The target is a DUF695 domain-containing protein from Fluviicola.

Target sequence: MNLFGFFQRKKKKATNENITHMDENHLVVIQFFYGIEDLNELHELEKQLDSNIKDSELGKYEGHDISMDFGDGYLYFNGKNADQIFQSIKPILEQHYFMDKSVATLRFGSFENPAAEERDFLIRFSKLQEN

Starting nanobody, numbered sequentially rather than by an antibody scheme: EVQLVESGGGLVQPGGSLRLSCAASGFTGGIRNMAWFRQAPGKEREFVAESRRNFRDRYGASVVGRFTMSRDDSKNTVYLQMNSLRAEDTAVYYCAANLRVAPRGYYDYWGQGTLVTVSS

A model of the two together, with the target as the first chain:
Amino acid sequence: MNLFGFFQRKKKKATNENITHMDENHLVVIQFFYGIEDLNELHELEKQLDSNIKDSELGKYEGHDISMDFGDGYLYFNGKNADQIFQSIKPILEQHYFMDKSVATLRFGSFENPAAEERDFLIRFSKLQEN
Amino acid sequence: EVQLVESGGGLVQPGGSLRLSCAASGFTGGIRNMAWFRQAPGKEREFVAESRRNFRDRYGASVVGRFTMSRDDSKNTVYLQMNSLRAEDTAVYYCAANLRVAPRGYYDYWGQGTLVTVSS
Repeated sequence: MNLFGFFQRKKKKATNENITHMDENHLVVIQFFYGIEDLNELHELEKQLDSNIKDSELGKYEGHDISMDFGDGYLYFNGKNADQIFQSIKPILEQHYFMDKSVATLRFGSFENPAAEERDFLIRFSKLQEN
Repeated sequence: EVQLVESGGGLVQPGGSLRLSCAASGFTGGIRNMAWFRQAPGKEREFVAESRRNFRDRYGASVVGRFTMSRDDSKNTVYLQMNSLRAEDTAVYYCAANLRVAPRGYYDYWGQGTLVTVSS
């Protein structure tokens, strides 16, 4: 494989073929601040998220990325319907204090569909709503 | 249509510095993420650094403290300032970008690369 050439051909793959399908390859990505000394709180959240989505046929939790100093990261979900995925995980996210001010981005189509809609939602920790 | 063009590579002595640039064109709207990766001969591609919308920059373990990203949104250009270079930093450096949110570990657009050689 030539490293400089052919993996740059994404524009051709985003042609009409993808537009004619029902675009049921949706993405939900949560971008969050963390700032905790270890990953125990993150792993607890992940267990809840994975358990919630695993048996529902809503989609799959694909895991996290976290910065090396644990300051911030991402959670990745995919499935057929970004709204349904987000609706199911949002209450879980709202119960973890470090998820306050995280941003959920919902993409209503595959990454190869350049016309797919995206929506962003702010996530607030439920107990901080008092101020 | 989207193009990423790297520049600034070259030959440098150990302990020296280089500044790489990546200019992006061929799109409307802002860039969500821009990143640098590198690949040395016979090795897998390695994450180097990432500039993110509304979040701080990220760095790979092998470069943290030595490399710094900066961004000029008016020019759709990111820079990688590489200080205290070592022989093991020798690689082809690639710029990568996402205009929209992407799956884990994926970047839509890649430049052709610029060679950095750190050698006496």

All structures and binding outcomes here are computed, not measured.

Q: How does the starting binder fare with p.Arg104Phe and p.Tyr106Asp in CDR3?

A: The modelled interaction gets weaker. Arg104 formed a salt bridge to target Asp65 and hydrogen bonds to the target backbone, whereas Phe104, in a shifted pose, rests against target Phe4. Asp106 loses tyrosine's packing against target Phe111. Either loss could matter.

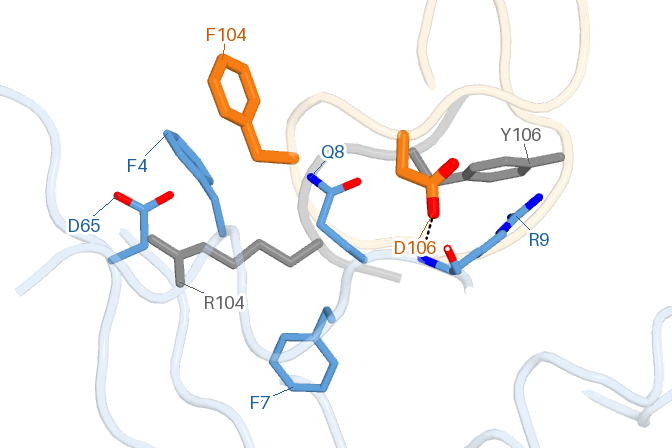
p.Arg104Phe and p.Tyr106Asp near target Phe4, Phe7 and Asp65, with old side chains gray, new ones orange and target residues blue. Dashes in these pictures mark polar contacts in a single prediction; a bond that most other predictions lack is treated as absent in the text.

Q: What follows from p.Phe55Val in CDR2 with p.Pro103Phe in CDR3?

A: The variant falls far behind in the prediction, with no reliable pose. Phe55 lay against target Gln31, Phe32, Phe33 and Asp72, and Pro103 against target Phe111. Valine may be too small, or the loop may need proline's rigidity.

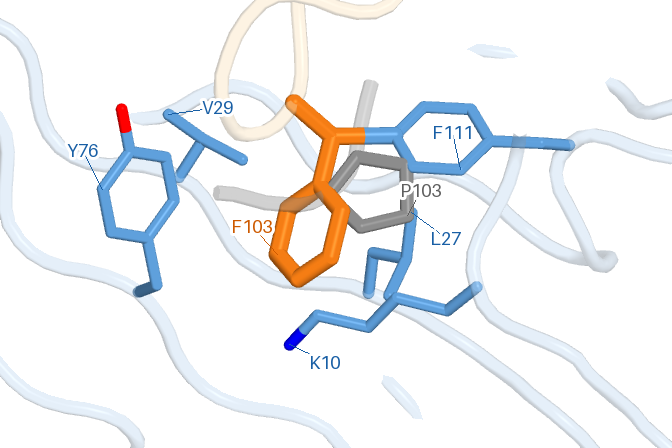
p.Pro103Phe near target Leu27, Tyr76 and Phe111.

Q: What do p.Arg56Pro and p.Arg104Pro do together?

A: They finish about level in silico, so the start remains the incumbent. The prolines only graze the target, giving up salt bridges to its Asp65, Asp69 and Asp72. Those arginine contacts therefore appear dispensable.

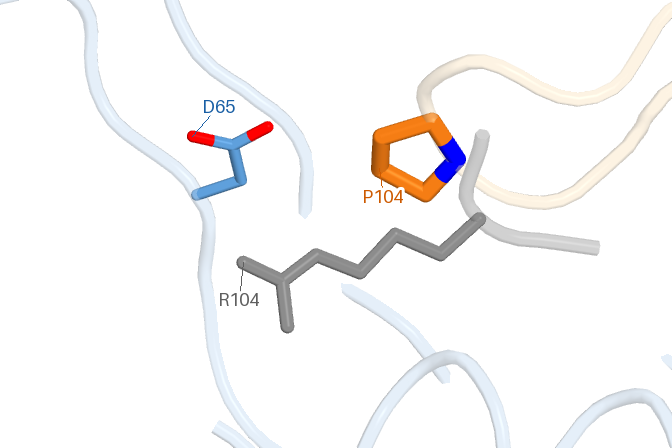
p.Arg104Pro near target Asp65.

Q: How does p.Arg32Thr in CDR1 with p.Val101Ile in CDR3 compare?

A: It underperforms in silico. Ile101 keeps most of valine's contacts, but short, neutral Thr32 cannot replace the salt bridge to target Glu118. Binder Arg52 and Arg56 also lose their bridges to target Asp72, so lost charge pairing is a plausible cause.

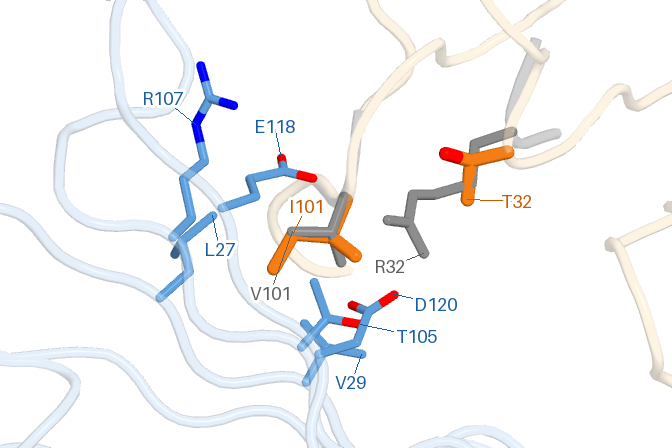
p.Val101Ile and p.Arg32Thr near target Val29, Thr105 and Glu118.

Q: What if p.Arg56Pro accompanies p.Tyr106Lys?

A: This variant comes out ahead in the prediction and becomes the incumbent. Pro56 surrenders arginine's polar contacts with target Ser67, Asp69 and Asp72, while Lys106 lies against target Phe111 as tyrosine did. The pose moves, but the contacts do not explain the gain.

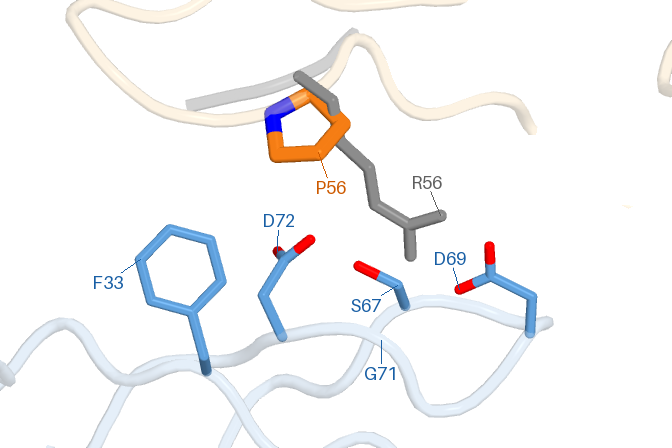
p.Arg56Pro near target Ser67, Asp69 and Asp72.

Q: How does this incumbent respond to p.Phe55Tyr and p.Lys106Gly?

A: The modelled interaction gets much weaker, and no dependable pose emerges. Tyrosine adds a hydroxyl to the ring that met target Gln31 through Phe33, and glycine removes the side chain that met target Phe111. Their effects cannot be separated.

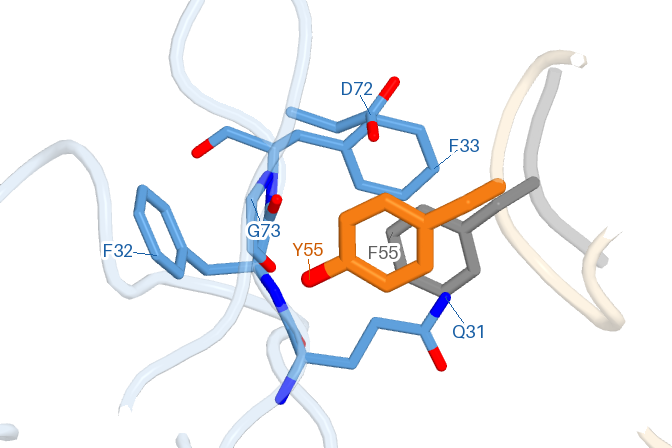
p.Phe55Tyr overlaid on the earlier pose, near target Gln31, Phe33 and Asp72.

Q: And if p.Phe55Tyr comes with p.Val101Ile?

A: The pair comes out behind in the prediction. Tyr55 gains a hydrogen bond to the backbone of target Gln31 but leaves target Phe32, and Ile101 stops packing against target Glu118. Lost salt bridges, from binder Arg32 to target Asp120 and binder Arg58 to target Asp65, may contribute.

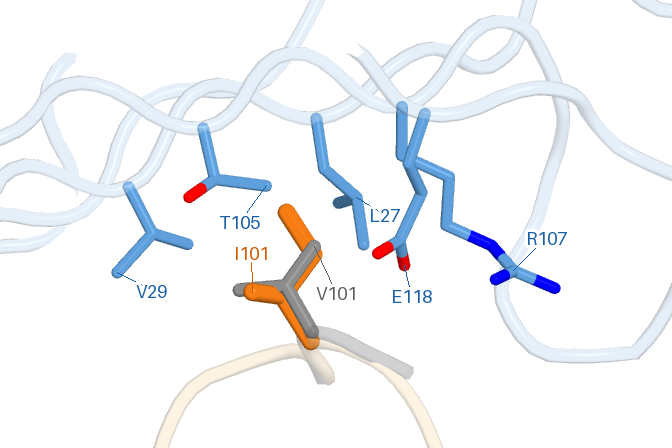
p.Val101Ile near target Val29, Arg107 and Glu118.

Q: What is the effect of p.Pro103Val with p.Lys106Met?

A: The variant underperforms badly in silico. Both positions still touch target Phe111, but residue 103 trades target Leu27 for Tyr76, and binder Ala102 and Arg104 each lose a contact. Proline may have been holding the loop in shape.

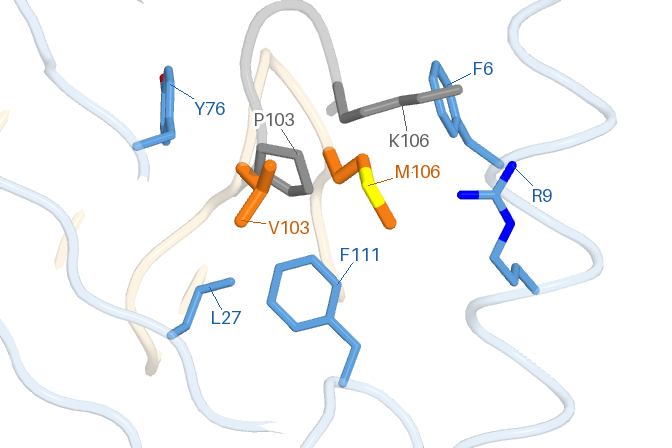
p.Pro103Val and p.Lys106Met near target Leu27, Tyr76 and Phe111.

Q: How do p.Phe55Arg and p.Arg58Glu in CDR2 fare?

A: They land far behind in the prediction. Arg55 keeps phenylalanine's packing partners and pairs with target Asp72, but Glu58 loses the bridge to target Asp65 and brings negative charge near that same Asp72. Binder Arg32 and Arg52 lose salt bridges too, suggesting a poorer electrostatic match.

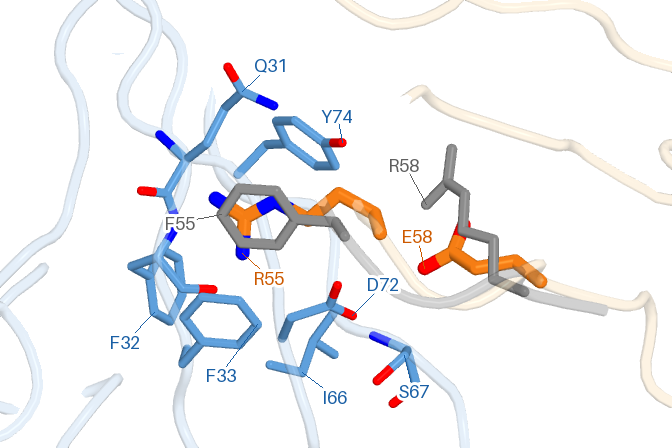
p.Phe55Arg and p.Arg58Glu near target Gln31, Phe33 and Asp72.

Q: What happens with p.Val101Ile and p.Arg104Met?

A: The modelled interaction gets stronger, and both substitutions enter the incumbent. Ile101 preserves valine's packing against target Val29, Thr105, Arg107 and Glu118. Met104 exchanges arginine's hydrogen bonds for packing against target Glu62 and Gly63 while staying on Tyr76. A flexible, uncharged chain may suit this surface, though neither substitution is isolated.

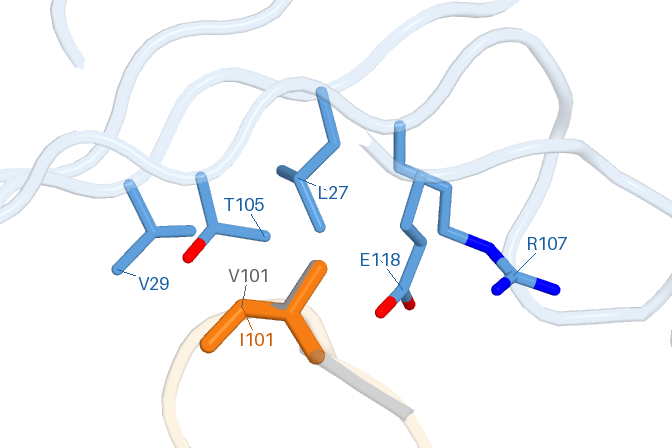
p.Val101Ile near target Val29, Thr105, Arg107 and Glu118.

Q: Where do p.Pro56Gly and p.Pro103Asn leave the design?

A: It drops far behind in the prediction and cannot be placed with confidence. Pro56 only brushed the target, whereas Pro103 sat against target Leu27 and Phe111. Removing both prolines may loosen two loops at once.

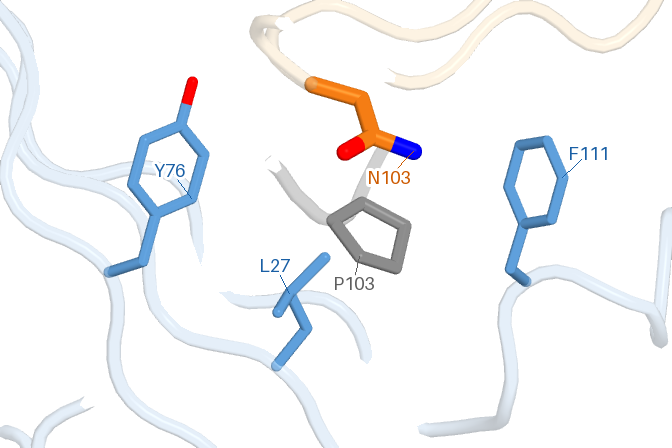
p.Pro103Asn overlaid on the earlier pose, near target Leu27, Tyr76 and Phe111.

Q: What about p.Thr28Val with p.Phe55Gln?

A: This variant underperforms in silico. Binder position 28 makes no lasting contact either way. Gln55 hydrogen-bonds to the backbone of target Gln31 and touches target Val103, probably a poor exchange for the ring's broad packing.

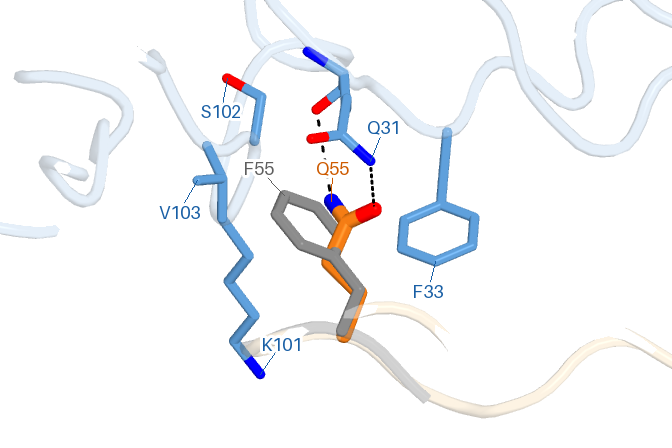
p.Phe55Gln near target Gln31, Phe33 and Val103.

Q: How do p.Phe55Tyr, p.Asn98Ser and p.Ala102Gly fare together?

A: They outperform the incumbent in silico, and all are carried forward. Tyr55 leaves target Asp72, reaches target Ser102 and Val103, and hydrogen-bonds to the backbone of target Phe33. Ser98 loses a faint contact with target Phe111, and Gly102 merely skims that ring where alanine packed. In the shifted pose, binder Arg32 regains target Glu118 and binder Asn54 hydrogen-bonds to target Asp120. The smaller CDR3 residues may permit a fit that suits tyrosine, but the credit belongs to the combination.

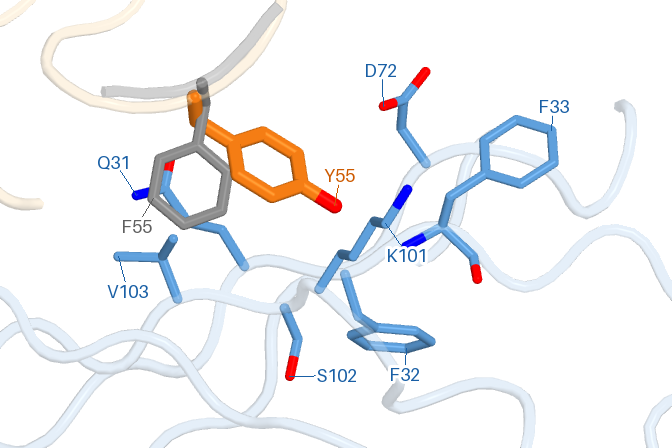
p.Phe55Tyr near target Phe33, Ser102 and Val103.

Q: What results from p.Tyr55Phe, p.Ile101Pro and p.Gly102Trp?

A: The modelled interaction gets far weaker. Phe55 loses tyrosine's hydrogen bond. Pro101, which has no backbone NH, loses the hydrogen bond to target Glu118 and retains only target Thr105 as a packing partner. Trp102 adds packing against target Phe4, Leu27, Tyr76 and Phe111, apparently without compensating.

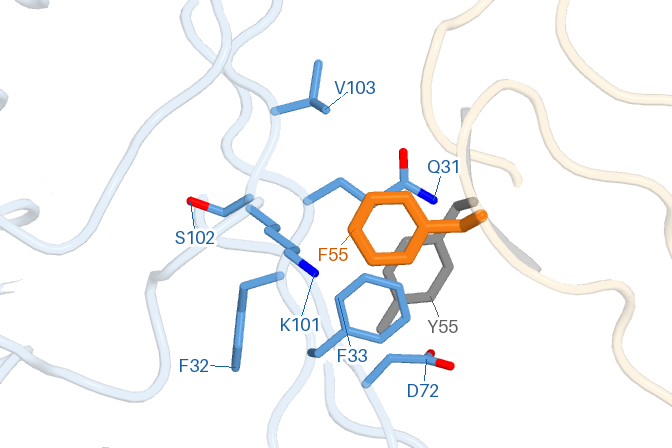
p.Tyr55Phe near target Gln31, Phe33 and Val103.

Q: How does the incumbent take p.Met104Gly with p.Asp108Met?

A: The variant underperforms heavily in silico, and its placement is uncertain. Met104 had been lying against target Asp65, Ile66, Gly73 and Tyr74, while Asp108 scarcely reached target Phe111. Lost methionine packing seems the likelier cause.

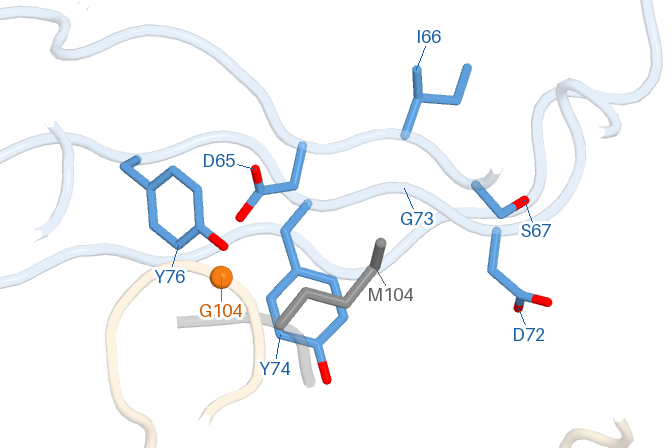
p.Met104Gly overlaid on the earlier pose, near target Asp65, Ile66 and Tyr74.

Q: What do p.Gly102Arg and p.Asp108Ser bring?

A: They come out far behind in the prediction, without a trustworthy pose. Both original residues touched the target only lightly, so lost contacts explain little. Arginine may fit poorly among target Phe7, Tyr74 and Phe111.

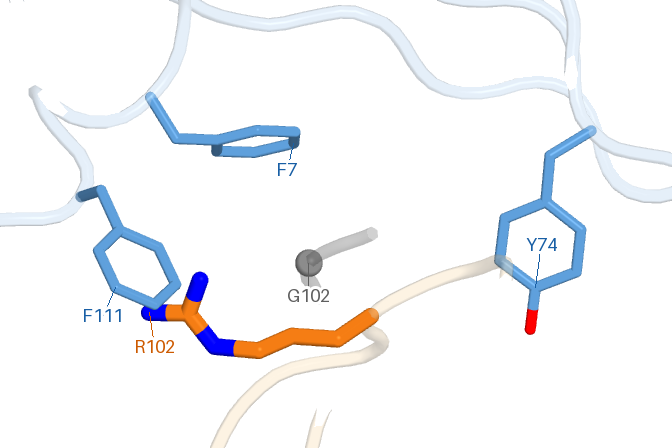
p.Gly102Arg overlaid on the earlier pose, near target Phe7, Tyr74 and Phe111.

Q: How do p.Arg53Lys, p.Arg100Lys and p.Pro103Thr compare?

A: The modelled interaction gets much weaker, leaving no convincing pose. Arg53 was peripheral, but Arg100 packed against target Arg107 despite their like charges and hydrogen-bonded to the backbone of target Phe111. Pro103 met target Phe7. Lysine may not reproduce arginine's geometry, and threonine may relax the loop.

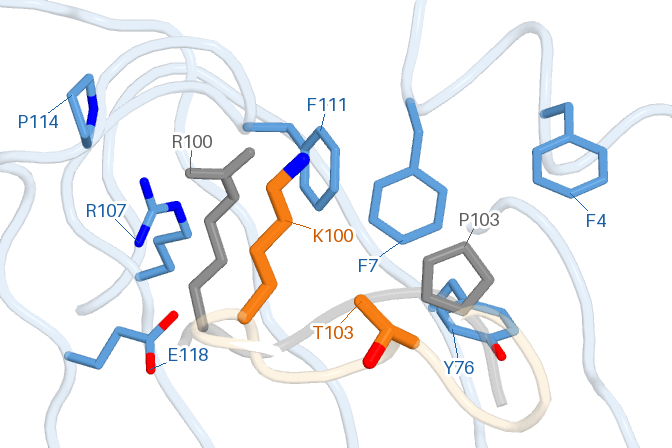
p.Arg100Lys and p.Pro103Thr overlaid on the earlier pose, near target Phe7, Arg107 and Phe111.

Q: What comes of p.Ile101Val with p.Lys106Tyr?

A: The prediction is roughly unchanged, and the incumbent stays. Val101 matches isoleucine's contacts. Tyr106 packs against target Phe4 and Phe111, where lysine only grazed the former. Both positions seem to tolerate their starting residues, at least together.

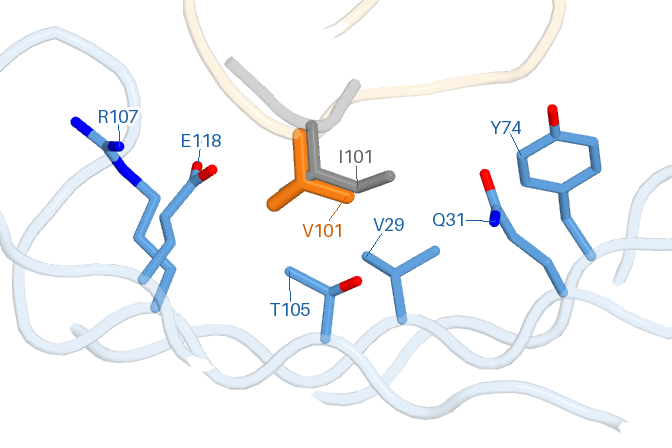
p.Ile101Val near target Val29, Thr105 and Glu118.

The best design overall, far ahead of the start in the prediction, carries p.Phe55Tyr, p.Arg56Pro, p.Asn98Ser, p.Val101Ile, p.Ala102Gly, p.Arg104Met and p.Tyr106Lys.

Final sequence: EVQLVESGGGLVQPGGSLRLSCAASGFTGGIRNMAWFRQAPGKEREFVAESRRNYPDRYGASVVGRFTMSRDDSKNTVYLQMNSLRAEDTAVYYCAASLRIGPMGKYDYWGQGTLVTVSS

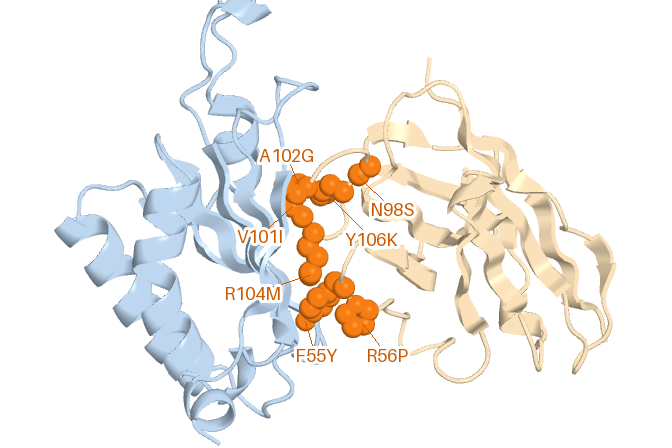
The final complex, with the target pale blue, the binder pale orange and side chains that differ from the start as orange spheres.

The predictions favor an aromatic ring at binder position 55 against target Gln31 through Phe33, with tyrosine coming out ahead only alongside binder Ser98 and Gly102. In CDR3, they favor valine or isoleucine at 101, packed against the target's strands and hydrogen-bonded through the backbone to its Glu118. A small residue at 102, proline at 103 and methionine at 104 complete that stretch. Around it, binder Arg32 pairs with target Glu118 and Asp120, binder Arg52 pairs with target Asp72, and binder Arg100 reaches target Phe111. Binder position 56 can do without its salt bridges, and 106 accepts lysine or tyrosine.

The predictions disfavor removing the ring at binder position 55, replacing Pro103, or putting an acidic side chain near target Asp72. They also disfavor proline at binder position 101, bulk at 102, and glycine at 104 or 106. Because every variant combines substitutions, each of these preferences remains an inference.